# Antibody Fv Mutants Against a Putative Pterin-4-Alpha-Carbinolamine Dehydratase

The target is a putative pterin-4-alpha-carbinolamine dehydratase from *Modestobacter*; the sequence may be one domain of it.

Target sequence: MARRILLNPDELSDALEELPEWAGDVHGIHRRVKGIDFRSAARCVTALADVAEELDHHPDVEISYGNLTVHLITHSVDGVTELDVEFARRADVHLDDAGETA

Starting antibody Fv, heavy chain (H:) and light chain (L:): VH: EVQLLESGGGLVQPGGSLRLSCAASGFTFDDSYMTWVRQAPGKGLEWVSSINDRGTFIYYADSVKGRFTISRDNSKNTLYLQMNSLRAEDTAVYYCAKDYIDDDGNDALDLWGRGTLVTVSS VL: DIQMTQSPSSLSASVGDRVTITCRASQSSSKYFNWYQQKPGKAPKLLIYAASSLQSGVPSRFSGSGSGTDFTLTISSLQPEDFATYYCQQILYQRYTFGQGTKLEIK

Predicted complex (target, then binder):
């Protein structure tokens, strides 16, 4: 379905215009949810697992110090691709919800 | 029968607009990336624009960015190219093409329409 | 930007000859390298994708090879129906670039 072709900086910048909560560059993008307790973060990660199964694409996730951080990169090509951007788009639904409950 | 059929070409003045359509049949259109390629008379092939299956990733050649808009209507199995602010150098046969993406993520244009001619002339 | 240099720009050959067309890219794209055939008045047709993979329905006399920036299309025994213009094509990032074409004429 989606290509595993690297985005260049301009292509990534265009894609991120619709993703204001995500930051980073062609080497990886991330979003952090602050002020979230561990149980709520774990529930959010469970919801992200459904997205990962749908896309066959998996994030790197960090739960630490009242933060949930989701990192995206396509490891097989060592950079950001359409898969990472699509994951970010779908993940925002769940990350927005987690931020509201914190 | 698997095919792509372009329409909407014609003669237009510089600064004018045209909308090209490409009707797809015989394959699952909403699973496919689609691409426009043009060829000026007597010249080589030039990529114009590509769009993914859902219409959520769109790319343009620098020569058309800001003037052309690619879109698709998956309910009608139709690809579009809206061409605004046309210039003489946009004169070409415009081909609709289907991207084939293999399991390794390689991309090639494996199905082409017959093309539709756009002439931009005073 | 990507530049594609295709050689030769035109070529005359006899039926049965082995023909080689080369393409050099300014930047490496690894596997995102394709070859197309276009006959006069017709749309292009995919011959080779991923540098060396033969498209379904294409005769086995066509082959592709190469990696990095240097790629070759070979026709092992030229046939009369092979009169056409041949284009290489690279995809690097989300941008497609075609070579300028090689016109093959059959003597």
């Amino acid at each position: 379905m989606a290509r595993r072709i690297l985005l260049n900086p301009d292509e990534l910048s265009d894609a991120l215009e619709e993703l204001p909560e995500w930051a980073g560059d062609v080497h990886g993008i991330h979003r952090r949810v602050k002020g979230i307790d561990f149980r709520s973060a774990a529930r959010c990660v469970t919801a992200l697992a459904d997205v990962a199964e749908e896309l066959d694409h998996h994030p790197d996730v960090e739960i630490s110090y009242g933060n949930l951080t989701v990192h995206l990169i396509t490891h097989s090509v060592d950079g950001v691709t359409e898969l990472d951007v699509e994951f970010a788009r779908r993940a925002d639904v769940h990350l927005d919800d987690a931020g509201e409950t914190a | 029968e698997v095919q792509l059929l372009e329409s909407g070409g014609g003669l237009v003045q510089p600064g004018g607009s045209l909308r090209l359509s490409c009707a797809a049949s015989g394959f699952t259109f909403d699973d496919s990336y689609m691409t426009w390629v043009r060829q000026a008379p007597g010249k080589g092939l030039e990529w114009v624009s590509s769009i993914n299956d859902r219409g959520t990733f769109i790319y343009y050649a620098d020569s058309v960015k800001g003037r052309f808009t690619i879109s698709r209507d998956n309910s009608k199995n139709t690809l579009y190219l809206q061409m605004n602010s046309l210039r003489a150098e946009d004169t070409a046969v415009y081909y609709c093409a289907k991207d084939y993406i293999d399991d390794d993520g390689n991309d090639a244009l494996d199905l082409w329409g017959r093309g539709t001619l756009v002439t931009v002339s005073s | 930007d990507i530049q594609m240099t295709q050689s030769p720009s035109s070529l005359s050959a006899s039926v049965g000859d082995r023909v080689t067309i080369t393409c050099r890219a300014s930047q490496s794209s690894s596997k995102y390298f394709n070859w197309y055939q276009q006959k006069p008045g017709k749309a292009p047709k995919l011959l080779i994708y991923a540098a060396s993979s033969l498209q379904s329905g294409v005769p086995s006399r066509f082959s592709g090879s190469g990696s990095g920036t240097d790629f070759t299309l070979t026709i092992s025994s030229l046939q009369p129906e092979d009169f056409a213009t041949y284009y290489c094509q690279q995809i690097l990032y989300q941008r497609y670039t075609f070579g300028q074409g090689t016109k093959l004429e059959i003597k």

Every structure and every binding effect described here was computed; none was measured.

## H:T56V + L:I91L + L:R95Y

The first mutant carried three replacements. H:T56, in CDR-H2 (residues are numbered sequentially along each chain), hydrogen-bonded to target R89 through both its backbone and its side chain. In CDR-L3, L:I91 made slight contact with target I5, and L:R95 made slight contact with target E11.

Predicted affinity was about the same as the starting design's, so the start remained the incumbent.

H:V56 kept only a light touch on target E86 and R89, while L:L91 now packed against I5 and L:Y95 against E11. Elsewhere, H:F57 lost its packing on R89 and H:K65 its salt bridge with target D14. Valine's side chain cannot hydrogen-bond, so the likely picture is a polar loss in the heavy chain offset by new packing in the light chain.

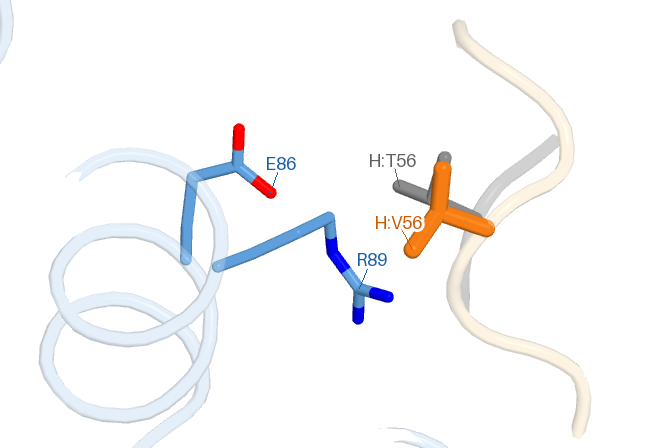
Close-up of H:T56V with target residues E86 and R89; the old side chain is gray, the new one orange and the target's residues blue. Here and below, any dashes link polar atoms that lie close in one sampled model; the text counts only contacts that most of the models share.

## H:I101V + L:Y32W + L:Q94Y

This mutant changed three positions. H:I101, in CDR-H3, packed on target R3. L:Y32, in CDR-L1, packed on target I5 and hydrogen-bonded to the backbone of R4. L:Q94, in CDR-L3, packed on target I5, L7 and E11, its side chain hydrogen-bonded to R3 and to the backbone of I5 and L6, and its own backbone hydrogen-bonded to E11.

The mutant was a far poorer predicted binder, and the incumbent stood.

The model gave no reliable placement for the complex, so no new contacts can be described. Tyrosine is bulkier than glutamine and may have crowded the busy spot at L:94, but the three replacements were not separated.

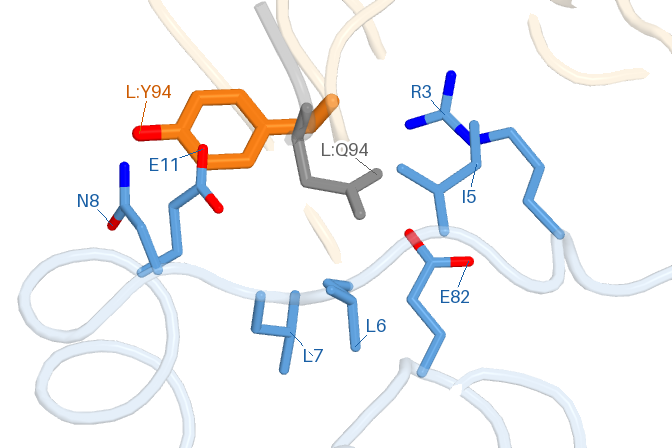
Close-up of L:Q94Y, the variant laid onto the earlier design's pose, with target residues R3, I5, L6, L7, N8, E11 and E82.

## H:Y33F + L:Q94H

Here H:Y33, in CDR-H1, packed on target R3 and E82 and hydrogen-bonded to E82 and to the backbone of R3. It became phenylalanine, which lacks the hydroxyl. L:Q94, with the contacts just listed, became histidine.

Predicted binding was stronger, and this mutant became the incumbent.

H:F33 packed on target M1 and R3. L:H94 packed on I5, L7, E11 and E82, kept its backbone hydrogen bond to E11, and gained side-chain hydrogen bonds to E11 and E82. H:D53 also gained a hydrogen bond to the backbone of M1, and H:F57 packed on A2, while L:Y32 and L:Y96 each lost a hydrogen bond. Histidine, a polar ring, probably suited the two acidic residues, though the pair was tested only together.

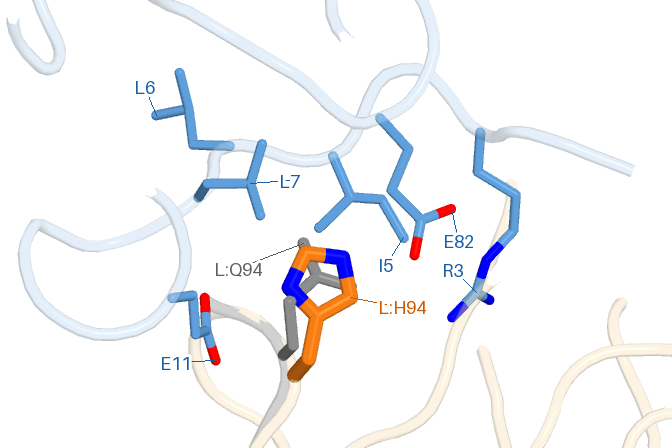
Close-up of L:Q94H with target residues R3, I5, L6, L7, E11 and E82.

## H:I101V + L:Y93S

H:I101 still packed on target R3. L:Y93, in CDR-L3, lay against target L6, L7 and N8 in the loop near the target's N-terminus. Valine and serine took their places.

The combination was computed to be strongly unfavorable and was set aside.

No dependable pose emerged. Serine is too small to replace tyrosine's packing on two leucines, which probably contributed; the share owed to H:I101V is unknown.

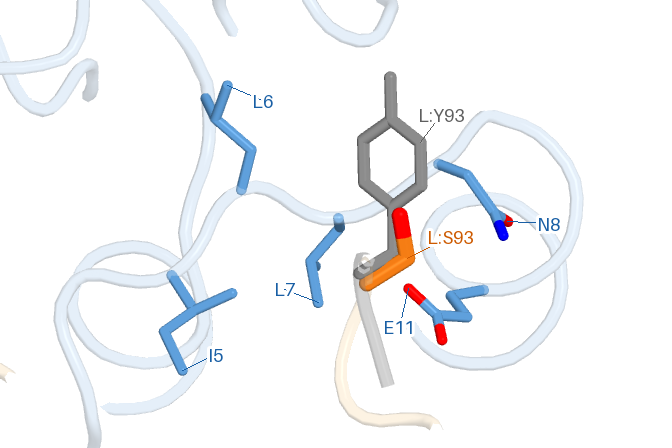
Close-up of L:Y93S with target residues I5, L6, L7, N8 and E11.

## H:F57K + H:I101D

H:F57, in CDR-H2, packed on target A2, E82, V85 and R89, mostly helix residues. It was replaced by lysine, and H:I101, on target R3, by aspartate.

Predicted affinity decreased greatly, and the incumbent was kept.

The new contacts could not be modelled reliably. Lysine lacks an aromatic ring and would bring positive charge near R89, a plausible cause of the loss. Aspartate's charge is opposite to that of R3, so charge alone gives no reason to blame it.

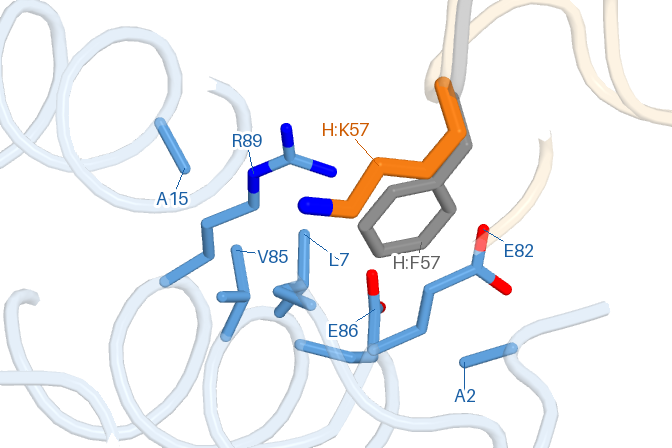
Close-up of H:F57K, the variant laid onto the earlier design's pose, with target residues A2, L7, A15, E82, V85, E86 and R89.

## H:T56D + L:R95Q

In the incumbent, the backbone of H:T56 hydrogen-bonded to target R89, and L:R95 only grazed target N8 and E11. The replacements were aspartate and glutamine.

This was a better predicted binder, and it took over as the incumbent.

H:D56 kept the backbone hydrogen bond but placed its negative charge close to that of target E86. L:Q95 formed a hydrogen bond to E11. Nearby, L:H94 gained a hydrogen bond to the backbone of L6 and lost its side-chain bond to E11. The new bond from L:Q95 is the likelier source of the gain, since like charges repel at H:56, but neither replacement was isolated.

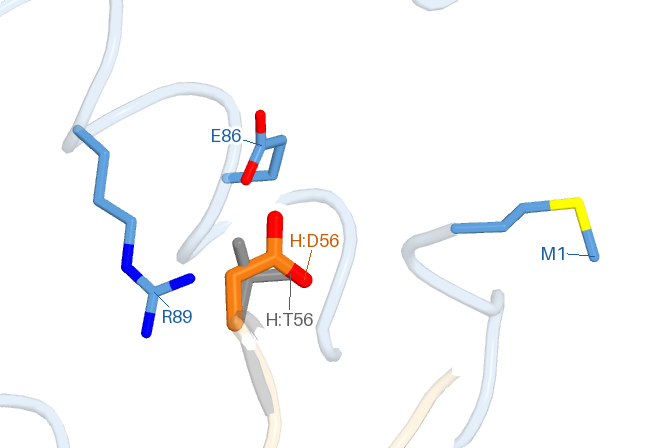
Close-up of H:T56D with target residues M1, E86 and R89.

## H:F33Y + L:H94S

This mutant returned H:33 to tyrosine and put serine at L:94. H:F33 had packed on target R3. L:H94 had packed on I5, L7, E11 and E82 and hydrogen-bonded to E82, to the backbone of I5 and L6, and, through its own backbone, to E11.

Predicted binding was far weaker, so neither replacement was carried forward.

H:Y33 packed on R3 and E82 and hydrogen-bonded to E82, but L:S94 retained only a hydrogen bond to R3. H:D56 gained a salt bridge with R89, while H:N52 and H:D53 lost their contacts with M1. Serine's small side chain probably could not replace the histidine's broad contact.

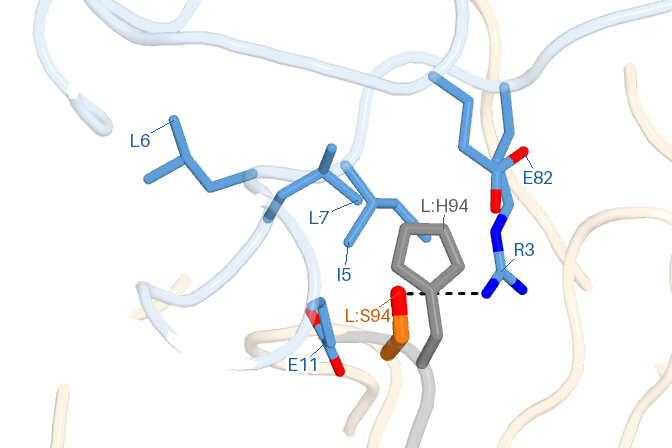
Close-up of L:H94S with target residues R3, I5, L6, L7, E11 and E82.

## H:D30S + H:R54D + H:D56T

Three heavy-chain positions changed. H:D30, in CDR-H1, had no steady target contact. H:R54, in CDR-H2, made only slight contact with target M1. H:D56 held R89 through its backbone but sat close to the like-charged E86.

Predicted affinity increased, and the mutant became the incumbent.

H:S30 still had no steady contact, and H:D54 still brushed M1. H:T56 kept the backbone hydrogen bond to R89 without the negative charge beside E86. Relief of that repulsion is a reasonable inference, but the contacts do not show what the other two replacements contributed.

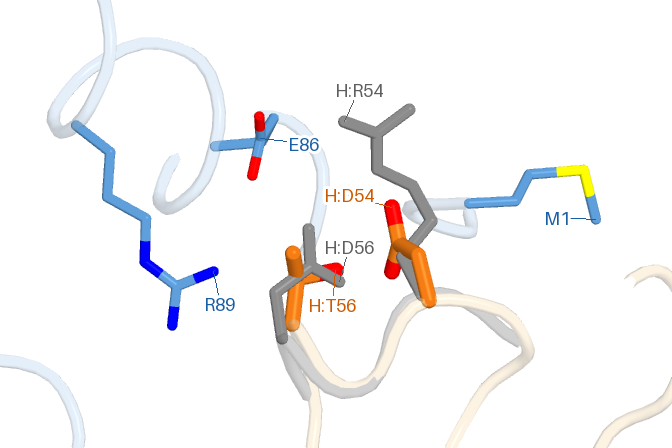
Close-up of H:D56T and H:R54D with target residues M1, E86 and R89.

## H:Y59R + L:Y93F

H:Y59, in CDR-H2, packed on target E11 and hydrogen-bonded to E82. L:Y93 packed on L6, L7 and N8. Arginine replaced the first, phenylalanine the second.

The mutant was computed to be highly unfavorable, and the incumbent was unchanged.

Its pose was too uncertain to read. Arginine's charge is opposite to that of E11 and E82, and phenylalanine keeps the ring, so the known contacts do not explain so large a loss.

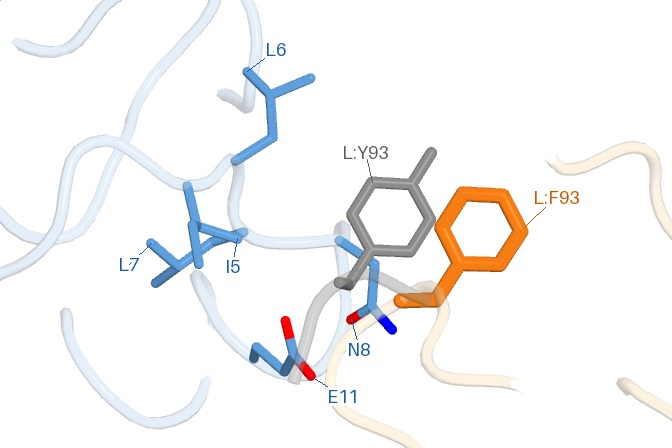
Close-up of L:Y93F, the variant laid onto the earlier design's pose, with target residues I5, L6, L7, N8 and E11.

## H:D53N + L:H94F

H:D53, in CDR-H2, packed on target M1 and hydrogen-bonded to its backbone. L:H94 packed on I5, L7, E11 and E82, with side-chain hydrogen bonds to E82 and the backbone of L6. They became asparagine and phenylalanine.

Far weaker binding was predicted, and the mutant was dropped.

No trustworthy contacts were available. Phenylalanine keeps a ring but cannot hydrogen-bond through its side chain, a likely handicap beside E11 and E82. The effect of H:D53N remains unresolved.

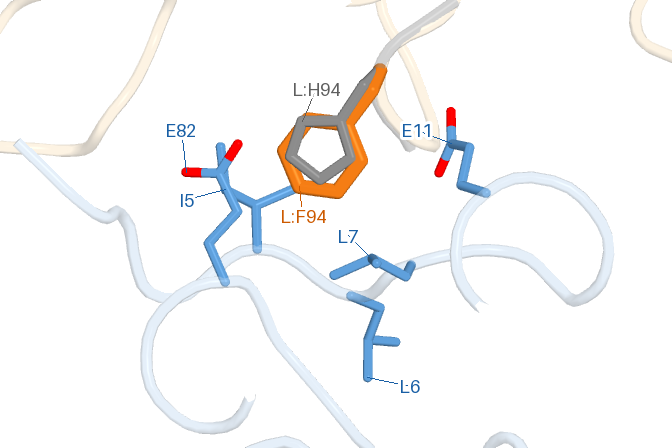
Close-up of L:H94F, the variant laid onto the earlier design's pose, with target residues I5, L6, L7, E11 and E82.

## H:F57L + H:I101V + L:H94Q

H:F57 now packed on target A2, E82, V85, E86 and R89, H:I101 on R3, and L:H94 as before. Leucine and valine were introduced in the heavy chain, and glutamine returned at L:94.

Predicted affinity fell sharply; the incumbent held.

The interface could not be modelled with confidence. All three side chains had been in contact, and leucine and glutamine both lack the rings they replaced, which may have cost packing. The individual effects cannot be separated.

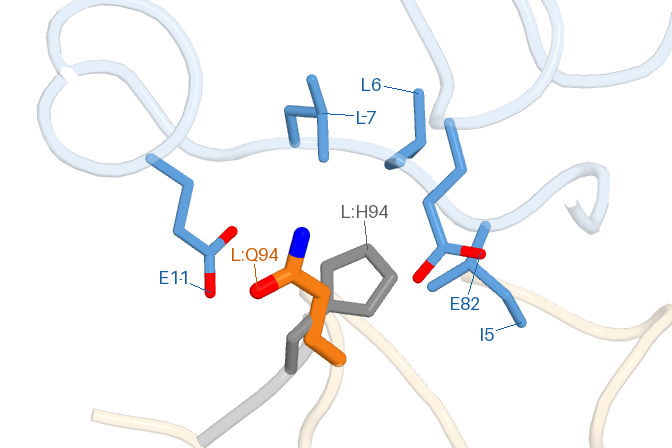
Close-up of L:H94Q with target residues I5, L6, L7, E11 and E82.

## H:F57L + H:Y59T

This mutant replaced two CDR-H2 aromatics: H:F57, spread over A2, E82, V85, E86 and R89 of the target, and H:Y59, which packed on E11 and hydrogen-bonded to E82.

It was a much poorer predicted binder and was not adopted.

Again no pose was reliable. Losing two aromatic rings from adjoining parts of the interface probably removed too much packing.

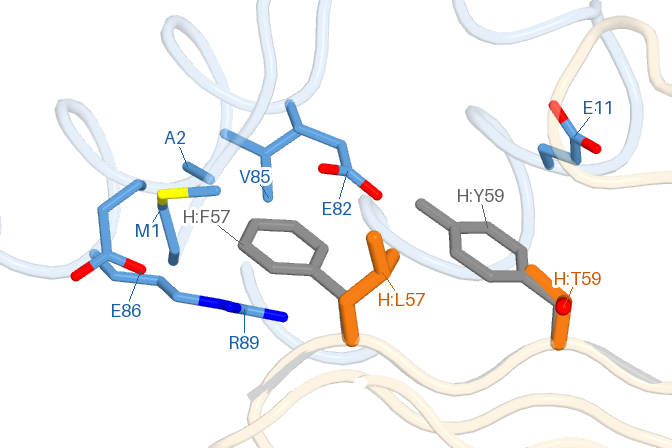
Close-up of H:F57L and H:Y59T, the variant laid onto the earlier design's pose, with target residues M1, A2, E11, E82, V85, E86 and R89.

## H:F33Y + H:F57K + L:H94S

H:F33 packed on target M1 and R3, while H:F57 and L:H94 kept the broad contacts already described. Tyrosine, lysine and serine replaced them.

Predicted binding was again far weaker, leaving the incumbent in place.

The new contacts were not resolved. Both H:F57 and L:H94 gave up rings that touched several target residues, so lost packing is the likely reason, though it cannot be assigned to one position.

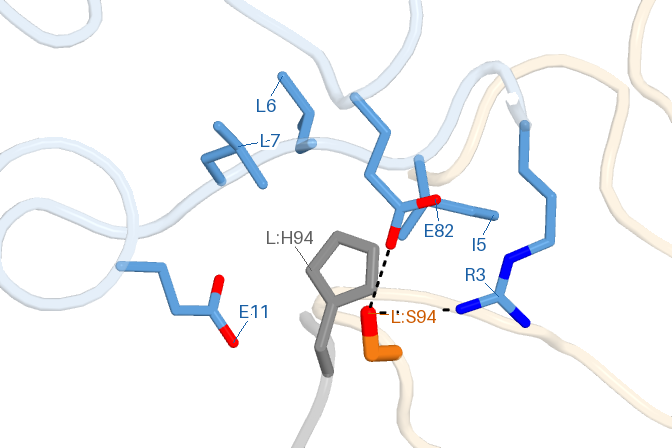
Close-up of L:H94S with target residues R3, I5, L6, L7, E11 and E82.

## H:F33Y + H:G105D + H:D107Y

H:F33 packed on M1 and R3. In CDR-H3, the backbone of H:G105 hydrogen-bonded to target R3, and H:D107 formed a salt bridge with R3. The replacements were tyrosine, aspartate and tyrosine.

The mutant was computed to be far less favorable, and the incumbent survived.

H:Y33 hydrogen-bonded to E82 and the backbone of M1, and H:Y107 packed on R3 and I5. H:D105, however, barely met R4, and H:F57 lost its packing on A2. H:D99 formed a new salt bridge with R3. With contacts both gained and lost, the model does not clearly explain the size of the drop.

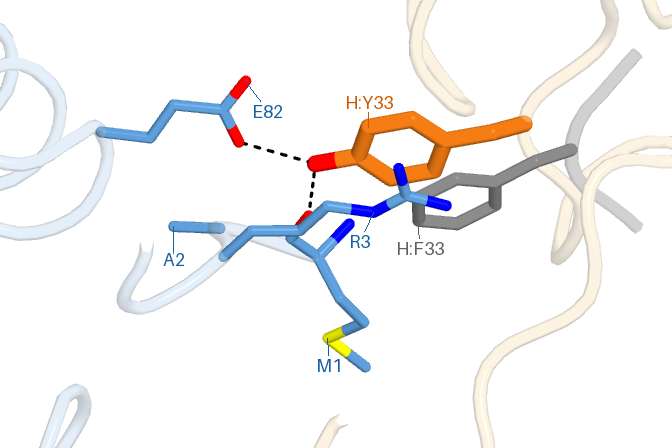
Close-up of H:F33Y with target residues M1, A2, R3 and E82.

## H:F57L + H:Y59N + L:Y93L

Three aromatics were replaced: H:F57 on the A2, E82, V85, E86 and R89 surface, H:Y59 at E11 and E82, and L:Y93 at L6, L7 and N8.

A large decrease in affinity was predicted, and the incumbent stayed.

No contacts could be assigned with confidence. The shared loss of aromatic packing is a plausible cause, but the three effects are inseparable.

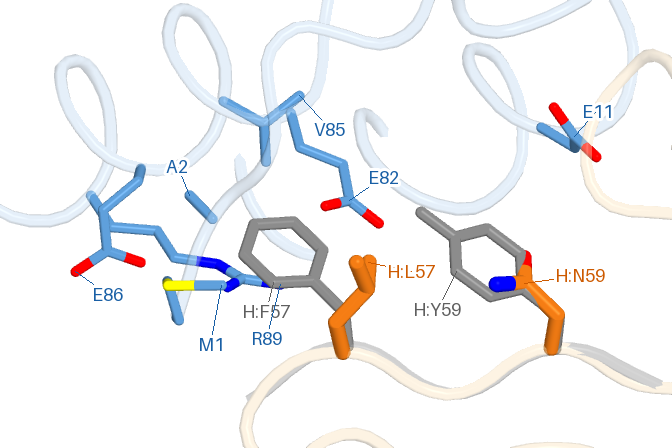
Close-up of H:F57L and H:Y59N, the variant laid onto the earlier design's pose, with target residues M1, A2, E11, E82, V85, E86 and R89.

## H:I101P + H:D107Y

Both positions lie in CDR-H3 and met target R3: H:I101 by packing, H:D107 through a salt bridge. They became proline and tyrosine.

This was a poorer predicted binder, and the incumbent was retained.

H:P101 had no steady contact. H:Y107 packed on R3 and hydrogen-bonded to it, but the salt bridge was gone, as was the backbone hydrogen bond from H:G105. Tyrosine carries no negative charge to pair with arginine, which probably contributed.

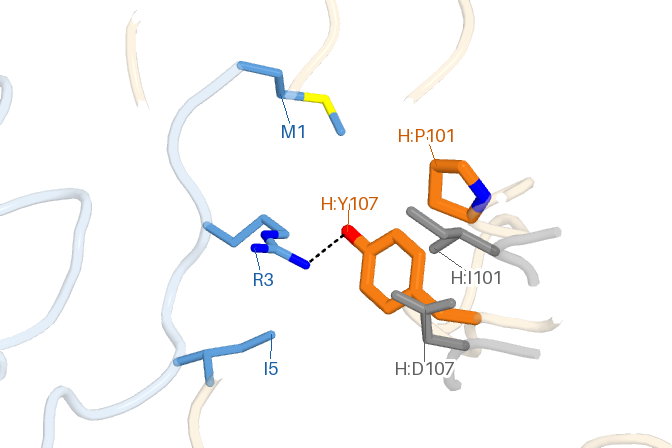
Close-up of H:D107Y and H:I101P with target residues M1, R3 and I5.

## The Final Design

The overall best was the mutant that introduced H:D30S + H:R54D + H:D56T. Relative to the start, it carried those first two replacements plus H:Y33F, L:Q94H and L:R95Q; H:56 was threonine again. It was a far better predicted binder than the start.

Final antibody Fv: VH: EVQLLESGGGLVQPGGSLRLSCAASGFTFSDSFMTWVRQAPGKGLEWVSSINDDGTFIYYADSVKGRFTISRDNSKNTLYLQMNSLRAEDTAVYYCAKDYIDDDGNDALDLWGRGTLVTVSS VL: DIQMTQSPSSLSASVGDRVTITCRASQSSSKYFNWYQQKPGKAPKLLIYAASSLQSGVPSRFSGSGSGTDFTLTISSLQPEDFATYYCQQILYHQYTFGQGTKLEIK

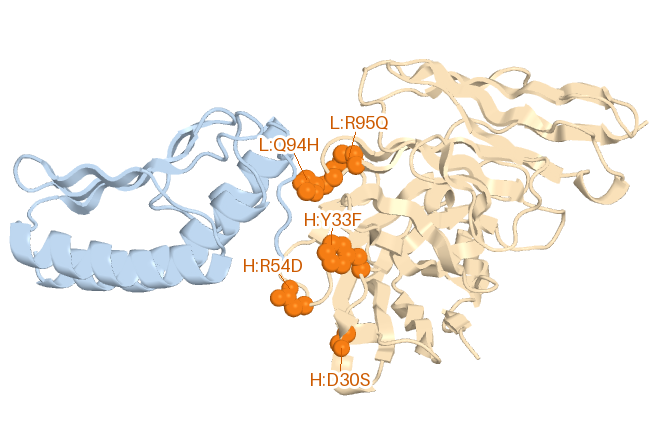
The whole final complex, with the target pale blue, the binder pale orange and the side chains that differ from the start shown as orange spheres.

## What This Target Wants from a Binder

The predictions favor an aromatic patch in CDR-H2 against the target's helices. Phenylalanine at H:57 covered A2, E82, V85, E86 and R89, and every mutant with leucine or lysine there fared far worse. Tyrosine at H:59 served E11 and E82; arginine, threonine and asparagine all appeared in failed combinations. Threonine at H:56 is a sensible choice, since its backbone reaches R89 without adding negative charge near E86.

In CDR-L3, the predictions favor histidine at L:94, where a polar ring can both pack and hydrogen-bond beside E11 and E82. Mutants with serine, glutamine, phenylalanine or tyrosine there ranked far lower, always with other changes present. Tyrosine at L:93 suits the L6, L7 and N8 loop, and even phenylalanine was not tolerated in the one pair that tried it. Glutamine at L:95 can hydrogen-bond to E11.

Around target R3, the predictions favor isoleucine at H:101 and an acidic residue at H:107. Phenylalanine at H:33 appeared in the improved designs, whereas mutants returning to tyrosine did worse. Aspartate at H:53 reached M1, and its one replacement, asparagine, came in a failed pair.

The changes to avoid are loss of the aromatic rings, small or nonpolar side chains at L:94, and loss of the acid facing R3. Most of these lessons rest on combined replacements, so single-residue tests would be needed to confirm each one.